# Substitutions in a minibinder against a bacterial DUF1871 family protein

Target, a bacterial DUF1871 family protein: MPIPAKQIENVIHILTQWNPLGDKASTVHDLDNYKTEAIDILFHIDLGGPRNNPARVIQDVLNQAFDLELSIDDCLDAAGKIKNILN

Starting minibinder: SEVYEAAAEAARAIQEDPERLEPALERLRRIFRRKRGDPGFRPELRAAFPSASDYRRVLRALLEAQ

Co-folded model of the target and the binder:
């Protein structure tokens, strides 16, 4: 089943407001407000079920996509907001 | 590995032969449907690309096919 478009848009908004790339965001070709990462995050949270740790999913997705070094702690606020979307 | 080899084919297509990109993406889509829950999938996919930009392009194509 495809991920609901509304969930994707809500996660895009969370990531855009957080902006983990900071000033580097302007250097990323085709960032599209983190749309690719929003879809990837939701996809893996959905697959992981109730044992999934959204903060670790966010950490892995963003660090691999952008070669960042985010810690789990860096991702906690976004994880909480994303969990609220999924309720 | 199956993921790395298919991803490397896509990476070579981007660099050398754009006409081979879509067949390589279709192969990756089939693998992704089988292995999207595997924790090793994304790290092996990332490793095949010299740049994060090419990785993100291919990953987006896989996700949009779902």
């Amino acid at each position: 089943m495809p991920i609901p478009a509304k969930q994707i848009e809500n996660v895009i908004h969370i990531l855009t407001q957080w902006n983990p790339l900071g000033d580097k965001a302007s250097t990323v070709h085709d960032l599209d407000n983190y749309k690719t990462e929003a879809i990837d995050i939701l996809f893996h949270i959905d697959l992981g079920g109730p044992r999934n740790n959204p903060a670790r999913v966010i950490q892995d997705v963003l660090n691999q996509a952008f070669d960042l070094e985010l810690s789990i702690d860096d991702c906690l606020d976004a994880a909480g907001k994303i969990k609220n979307i999924l309720n | 590995s199956e993921v790395y080899e298919a991803a490397a084919e896509a990476a070579r297509a981007i660099q050398e032969d754009p006409e081979r990109l879509e067949p390589a993406l279709e192969r990756l889509r089939r693998i992704f449907r089988r292995k999207r829950g595997d924790p090793g999938f994304r790290p092996e996919l990332r490793a095949a690309f010299p740049s994060a930009s090419d990785y993100r392009r291919v990953l987006r194509a896989l996700l949009e096919a779902q």

All structures and outcomes here were computed predictions, and none was confirmed by experiment.

## Round 1: R56K

The substitution R56K, in the binder's fourth helix, was predicted to destabilize the complex. Arginine had formed a salt bridge with target E37 and rested against target A65 and F66. Lysine kept the charge, yet the binder could no longer be placed reliably, suggesting that arginine's reach or its broad guanidinium group mattered. R56 stayed.

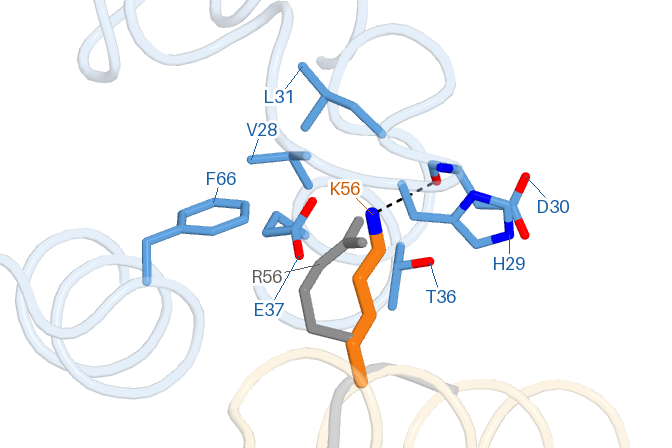
R56K near target D30, E37 and F66, with the old side chain gray, the new one orange and target residues blue. These views use one predicted model apiece and draw its polar contacts as dashes; a bond that most other predictions lack is treated as absent in the text.

## Round 2: R42Y

In the binder's third helix, R42Y was predicted to be neutral. Arginine had paired with target D40, hydrogen-bonded to H44 and leaned on H44 and Q64. Tyrosine lay against target D40 and H44 and hydrogen-bonded to D40, while binder Y55 gained contact with target Q64. The exchange apparently balanced out, and the parent sequence was kept.

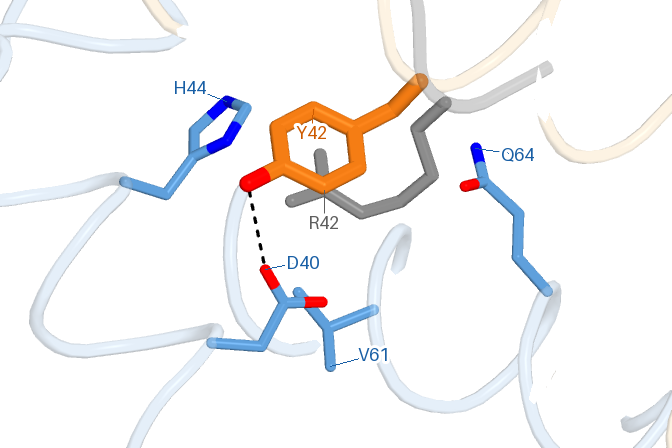
R42Y beside target D40, H44 and Q64.

## Round 3: R56V

R56V was predicted to be strongly deleterious and was dropped. The variant had no dependable binding pose, plausibly because a short, uncharged valine could not replace the salt bridge to target E37.

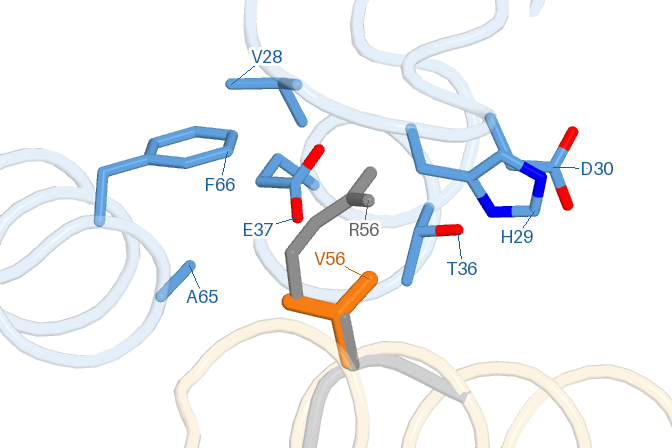
R56V overlaid on the parent's pose, near target E37, A65 and F66.

## Round 4: R56Y

R56Y was predicted to be very harmful and was also discarded. Tyrosine offered a ring for packing and a hydroxyl for hydrogen bonding, but no positive charge for target E37, and the binder's placement was again uncertain.

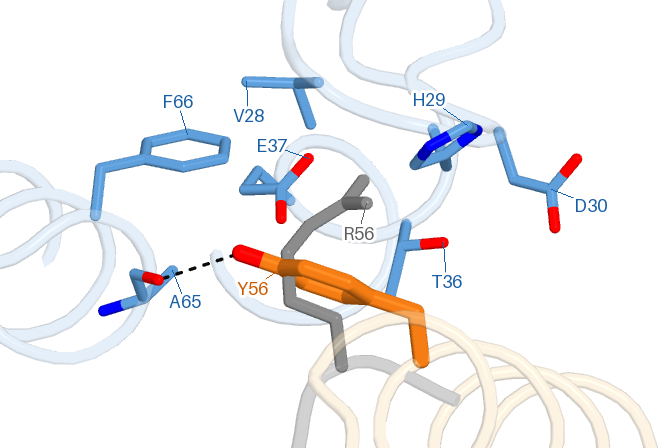
R56Y among target D30, E37, A65 and F66.

## Round 5: R56W

R56W was predicted to destabilize the complex severely, leaving no trustworthy pose. A larger hydrophobic surface apparently could not stand in for arginine's combination of charge at target E37 and packing at A65 and F66. Arginine remained.

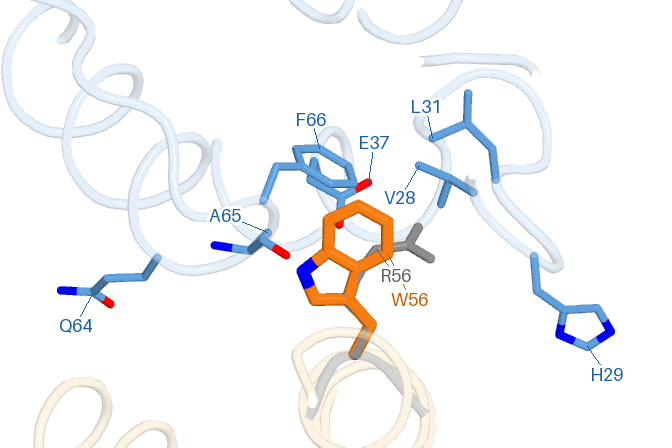
R56W superimposed on the parent's pose, with target E37, A65 and F66.

## Round 6: L59K

L59K, in the binder's fourth helix, was predicted to stabilize the complex. Leucine had simply lain against target D40. Lysine preserved that contact and added salt bridges to target E37 and D40, probably a better match for this acidic patch. Binder R42 lost its own bridge to D40, and binder Y55 picked up target Q64. K59 entered the parent sequence.

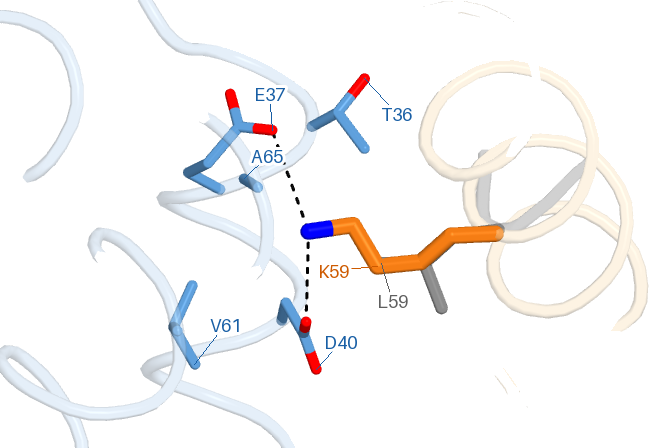
L59K with target T36, E37 and D40.

## Round 7: A52P

Earlier in the same helix, A52P was predicted to be beneficial and was carried forward. Both alanine and proline only grazed target A65 and D67, so direct contacts did not explain the gain. Elsewhere, binder R42 regained its salt bridge to target D40, and binder R56 added one to target D30. Proline's restricted backbone may have helped position the helix.

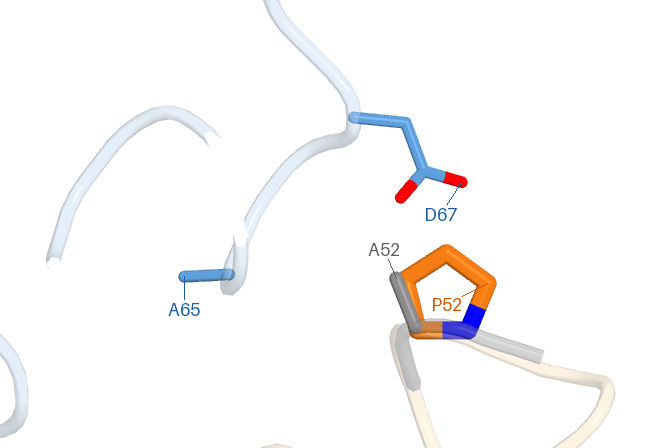
A52P next to target A65 and D67.

## Round 8: K59R

K59R was predicted to be highly deleterious. Arginine retained the packing and salt bridge at target D40 but lost the bridge to target E37. Its bulkier tip may have fitted this site less well than lysine's compact amine, and lysine was kept.

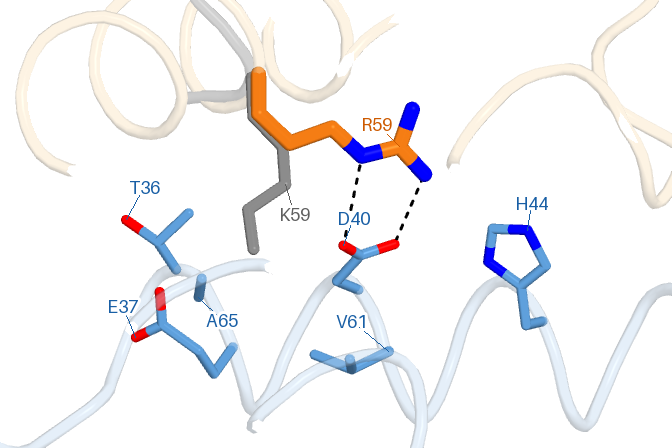
K59R near target E37, D40 and H44.

## Round 9: G37I

The binder loop substitution G37I was predicted to be harmful. Isoleucine settled against target L47, which glycine had scarcely reached, but the salt bridges from binder R42 to target D40 and from binder K59 to target E37 disappeared. The loop may have needed glycine's backbone freedom, and G37 stayed.

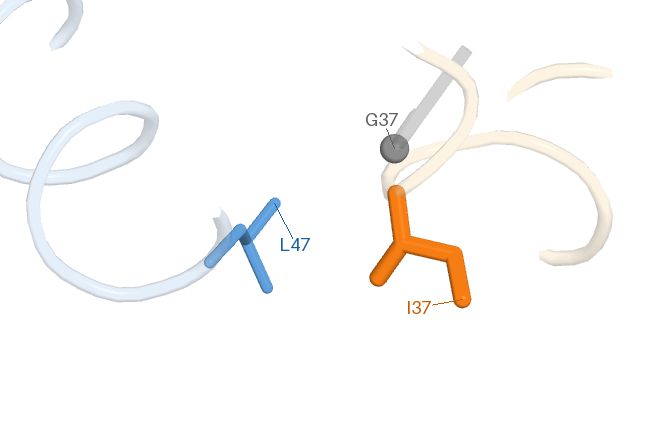
G37I beside target L47.

## Round 10: Y55W

In the binder's fourth helix, Y55W was predicted to destabilize the complex greatly and was rejected. Tyrosine had nestled against target Q64 and A65, whereas tryptophan only brushed them. Binder R42 also lost contact with Q64, and binder R60 lost its salt bridge to target D30, suggesting that the larger ring disturbed the surrounding fit.

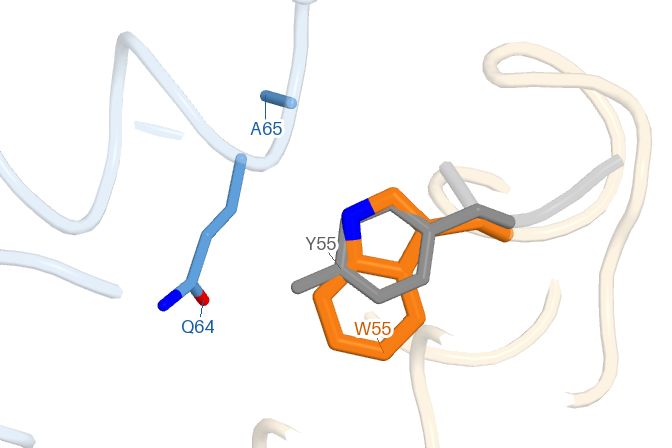
Y55W with target Q64 and A65.

## Round 11: L63N

L63N, near the end of that helix, was predicted to be very harmful. Leucine had contacted target I39, D40 and F43, while asparagine reached only I39, probably being too polar for this largely hydrophobic patch. Binder R42 gained a hydrogen bond to target Q64 but lost its bridge to D40, and binder K59 lost its bridge to target E37. Leucine was retained.

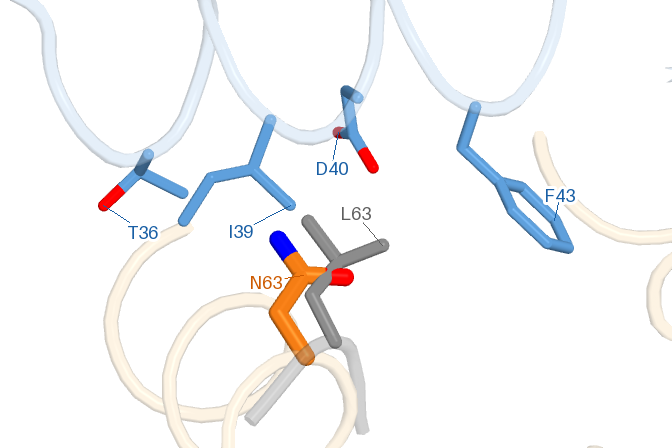
L63N among target I39, D40 and F43.

## Round 12: F32L

F32L, in the binder's second helix, was predicted to be deleterious. Leucine still met target F43, but binder R36 no longer did, and binder R56 lost its salt bridge to target D30. The aromatic ring may have organized the packing around F43 better, and it stayed in the parent sequence.

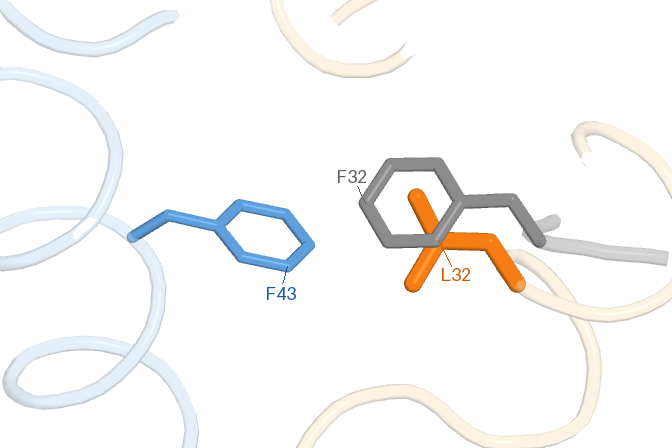
F32L next to target F43.

## Round 13: R36Y

In the loop after that helix, R36Y was predicted to destabilize the complex and was set aside. Tyrosine covered target F43 and L47 as arginine had. The cost may have been indirect, since binder R42 and K59 lost their respective salt bridges to target D40 and E37.

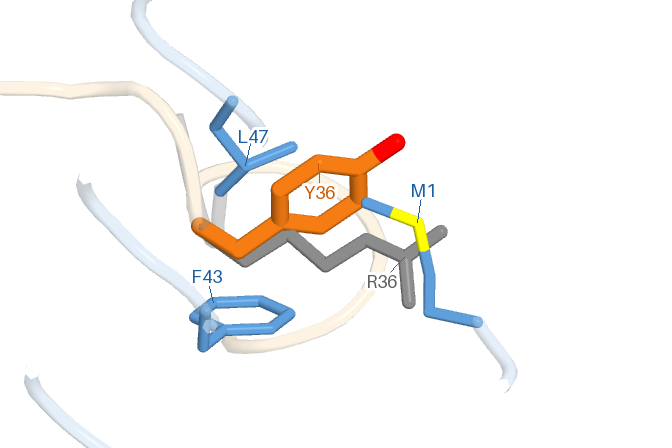
R36Y near target M1, F43 and L47.

## Round 14: R42Y

Repeated in a parent sequence that now carried K59 and P52, R42Y was predicted to be strongly deleterious. Tyrosine kept only the packing against target H44, without the hydrogen bond to D40 seen in round 2, and binder R46 lost its packing against target Q64. K59 may have competed for D40, although its influence could not be separated from that of P52. The substitution was dropped.

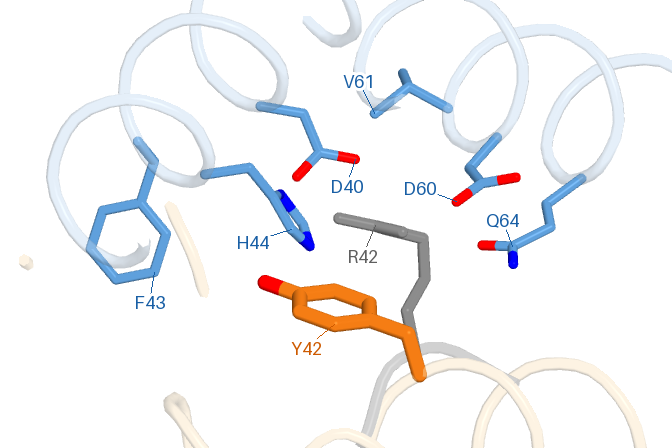
R42Y with target D40, F43, H44 and Q64.

## Round 15: R42F

R42F was predicted to be harmful and was not kept. Phenylalanine lay against target F43 and H44 but made none of arginine's polar contacts, and binder R36 lost touch with target L47. A rigid ring here may have unsettled neighboring side chains.

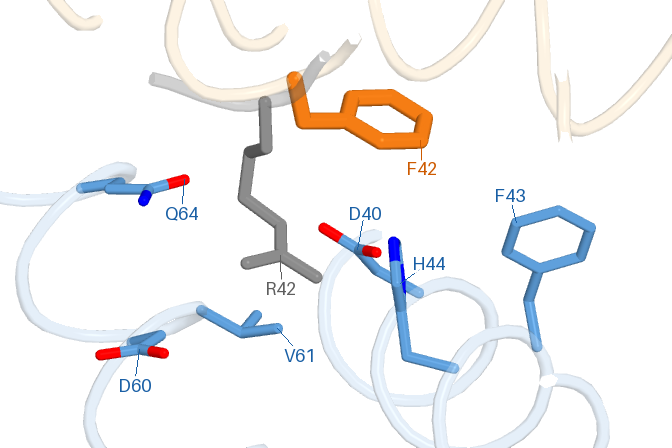
R42F beside target D40, F43 and H44.

## Round 16: R56H

R56H was predicted to destabilize the complex sharply, and no reliable pose emerged. Arginine by now bridged both target D30 and E37, which the shorter, mostly uncharged histidine was unlikely to manage. R56 was retained.

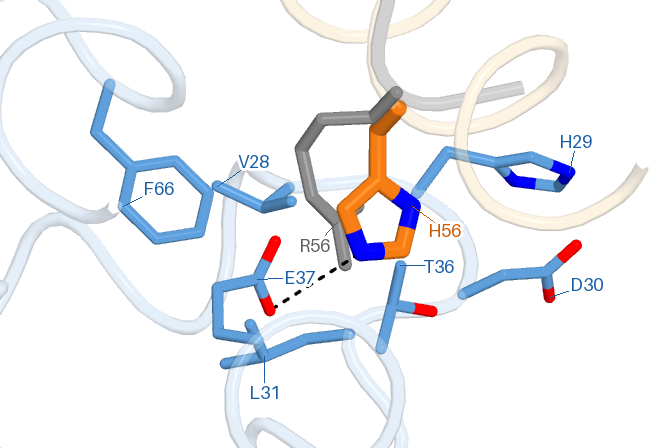
R56H near target D30, E37 and F66.

## Round 17: R42Q

R42Q was predicted to be helpful and joined the parent sequence. Glutamine still rested on target H44, but gave up the hydrogen bond to it, the salt bridge to D40 and the contact with Q64. Binder K59 also lost its bridge to target E37. These losses did not explain the improvement, though a flexible, neutral side chain may have eased charge crowding near K59 without a ring's bulk.

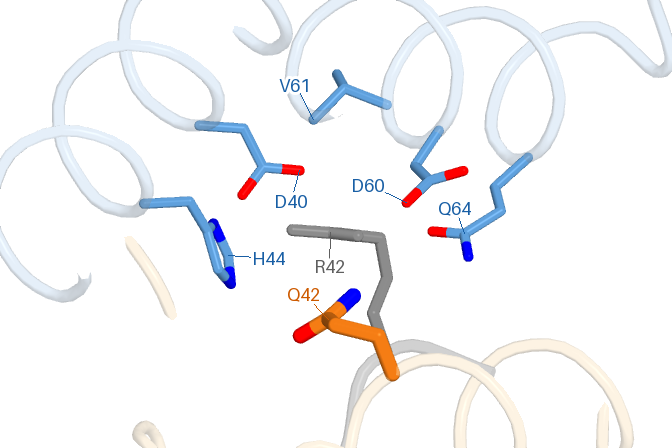
R42Q among target D40, H44 and Q64.

## Round 18: L63I

L63I was predicted to be severely deleterious, so leucine stayed. Isoleucine kept contact with target I39 and D40 but traded F43 for T36, while binder Q42 gained a hydrogen bond to target H44. As with asparagine, failing to reach F43 was a likely cause, so hydrophobicity alone seemed insufficient.

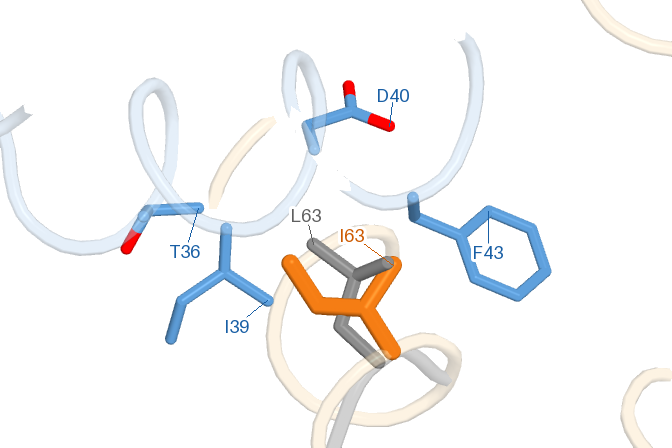
L63I with target T36, I39, D40 and F43.

## The design with A52P, L59K and R42Q

The best design combined these three substitutions and was predicted to form a far more stable complex than the starting minibinder, with a confidently modelled interface.

Final sequence: SEVYEAAAEAARAIQEDPERLEPALERLRRIFRRKRGDPGFQPELRAAFPSPSDYRRVKRALLEAQ

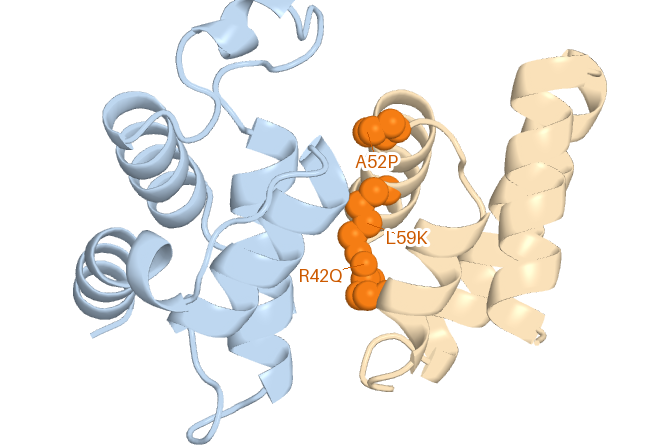
The whole final complex, with the target pale blue, the binder pale orange and the side chains of binder Q42, P52 and K59 as orange spheres.

The predictions favored particular positive side chains facing the target's acidic residues. Binder position 56 needed arginine, which bridged target D30 and E37 while resting on A65 and F66. Position 59 did better with lysine against target D40 than with leucine or arginine. Binder R46 and R60 added salt bridges to target D67 and D30, respectively, but were never varied.

Around target I39, F43 and L47, the predictions favored binder L63, F32 and R36, with glycine at loop position 37. They also preferred binder Y55 against target Q64 and A65, proline at position 52, and glutamine at position 42 beside target H44.

The changes to avoid, by these predictions, were replacing binder R56, enlarging Y55 to tryptophan, giving up position 63's reach to target F43, and placing an aromatic ring at position 42 once K59 and P52 were present. Shape appeared to matter alongside chemistry, since even R56K, K59R and L63I were predicted to be harmful.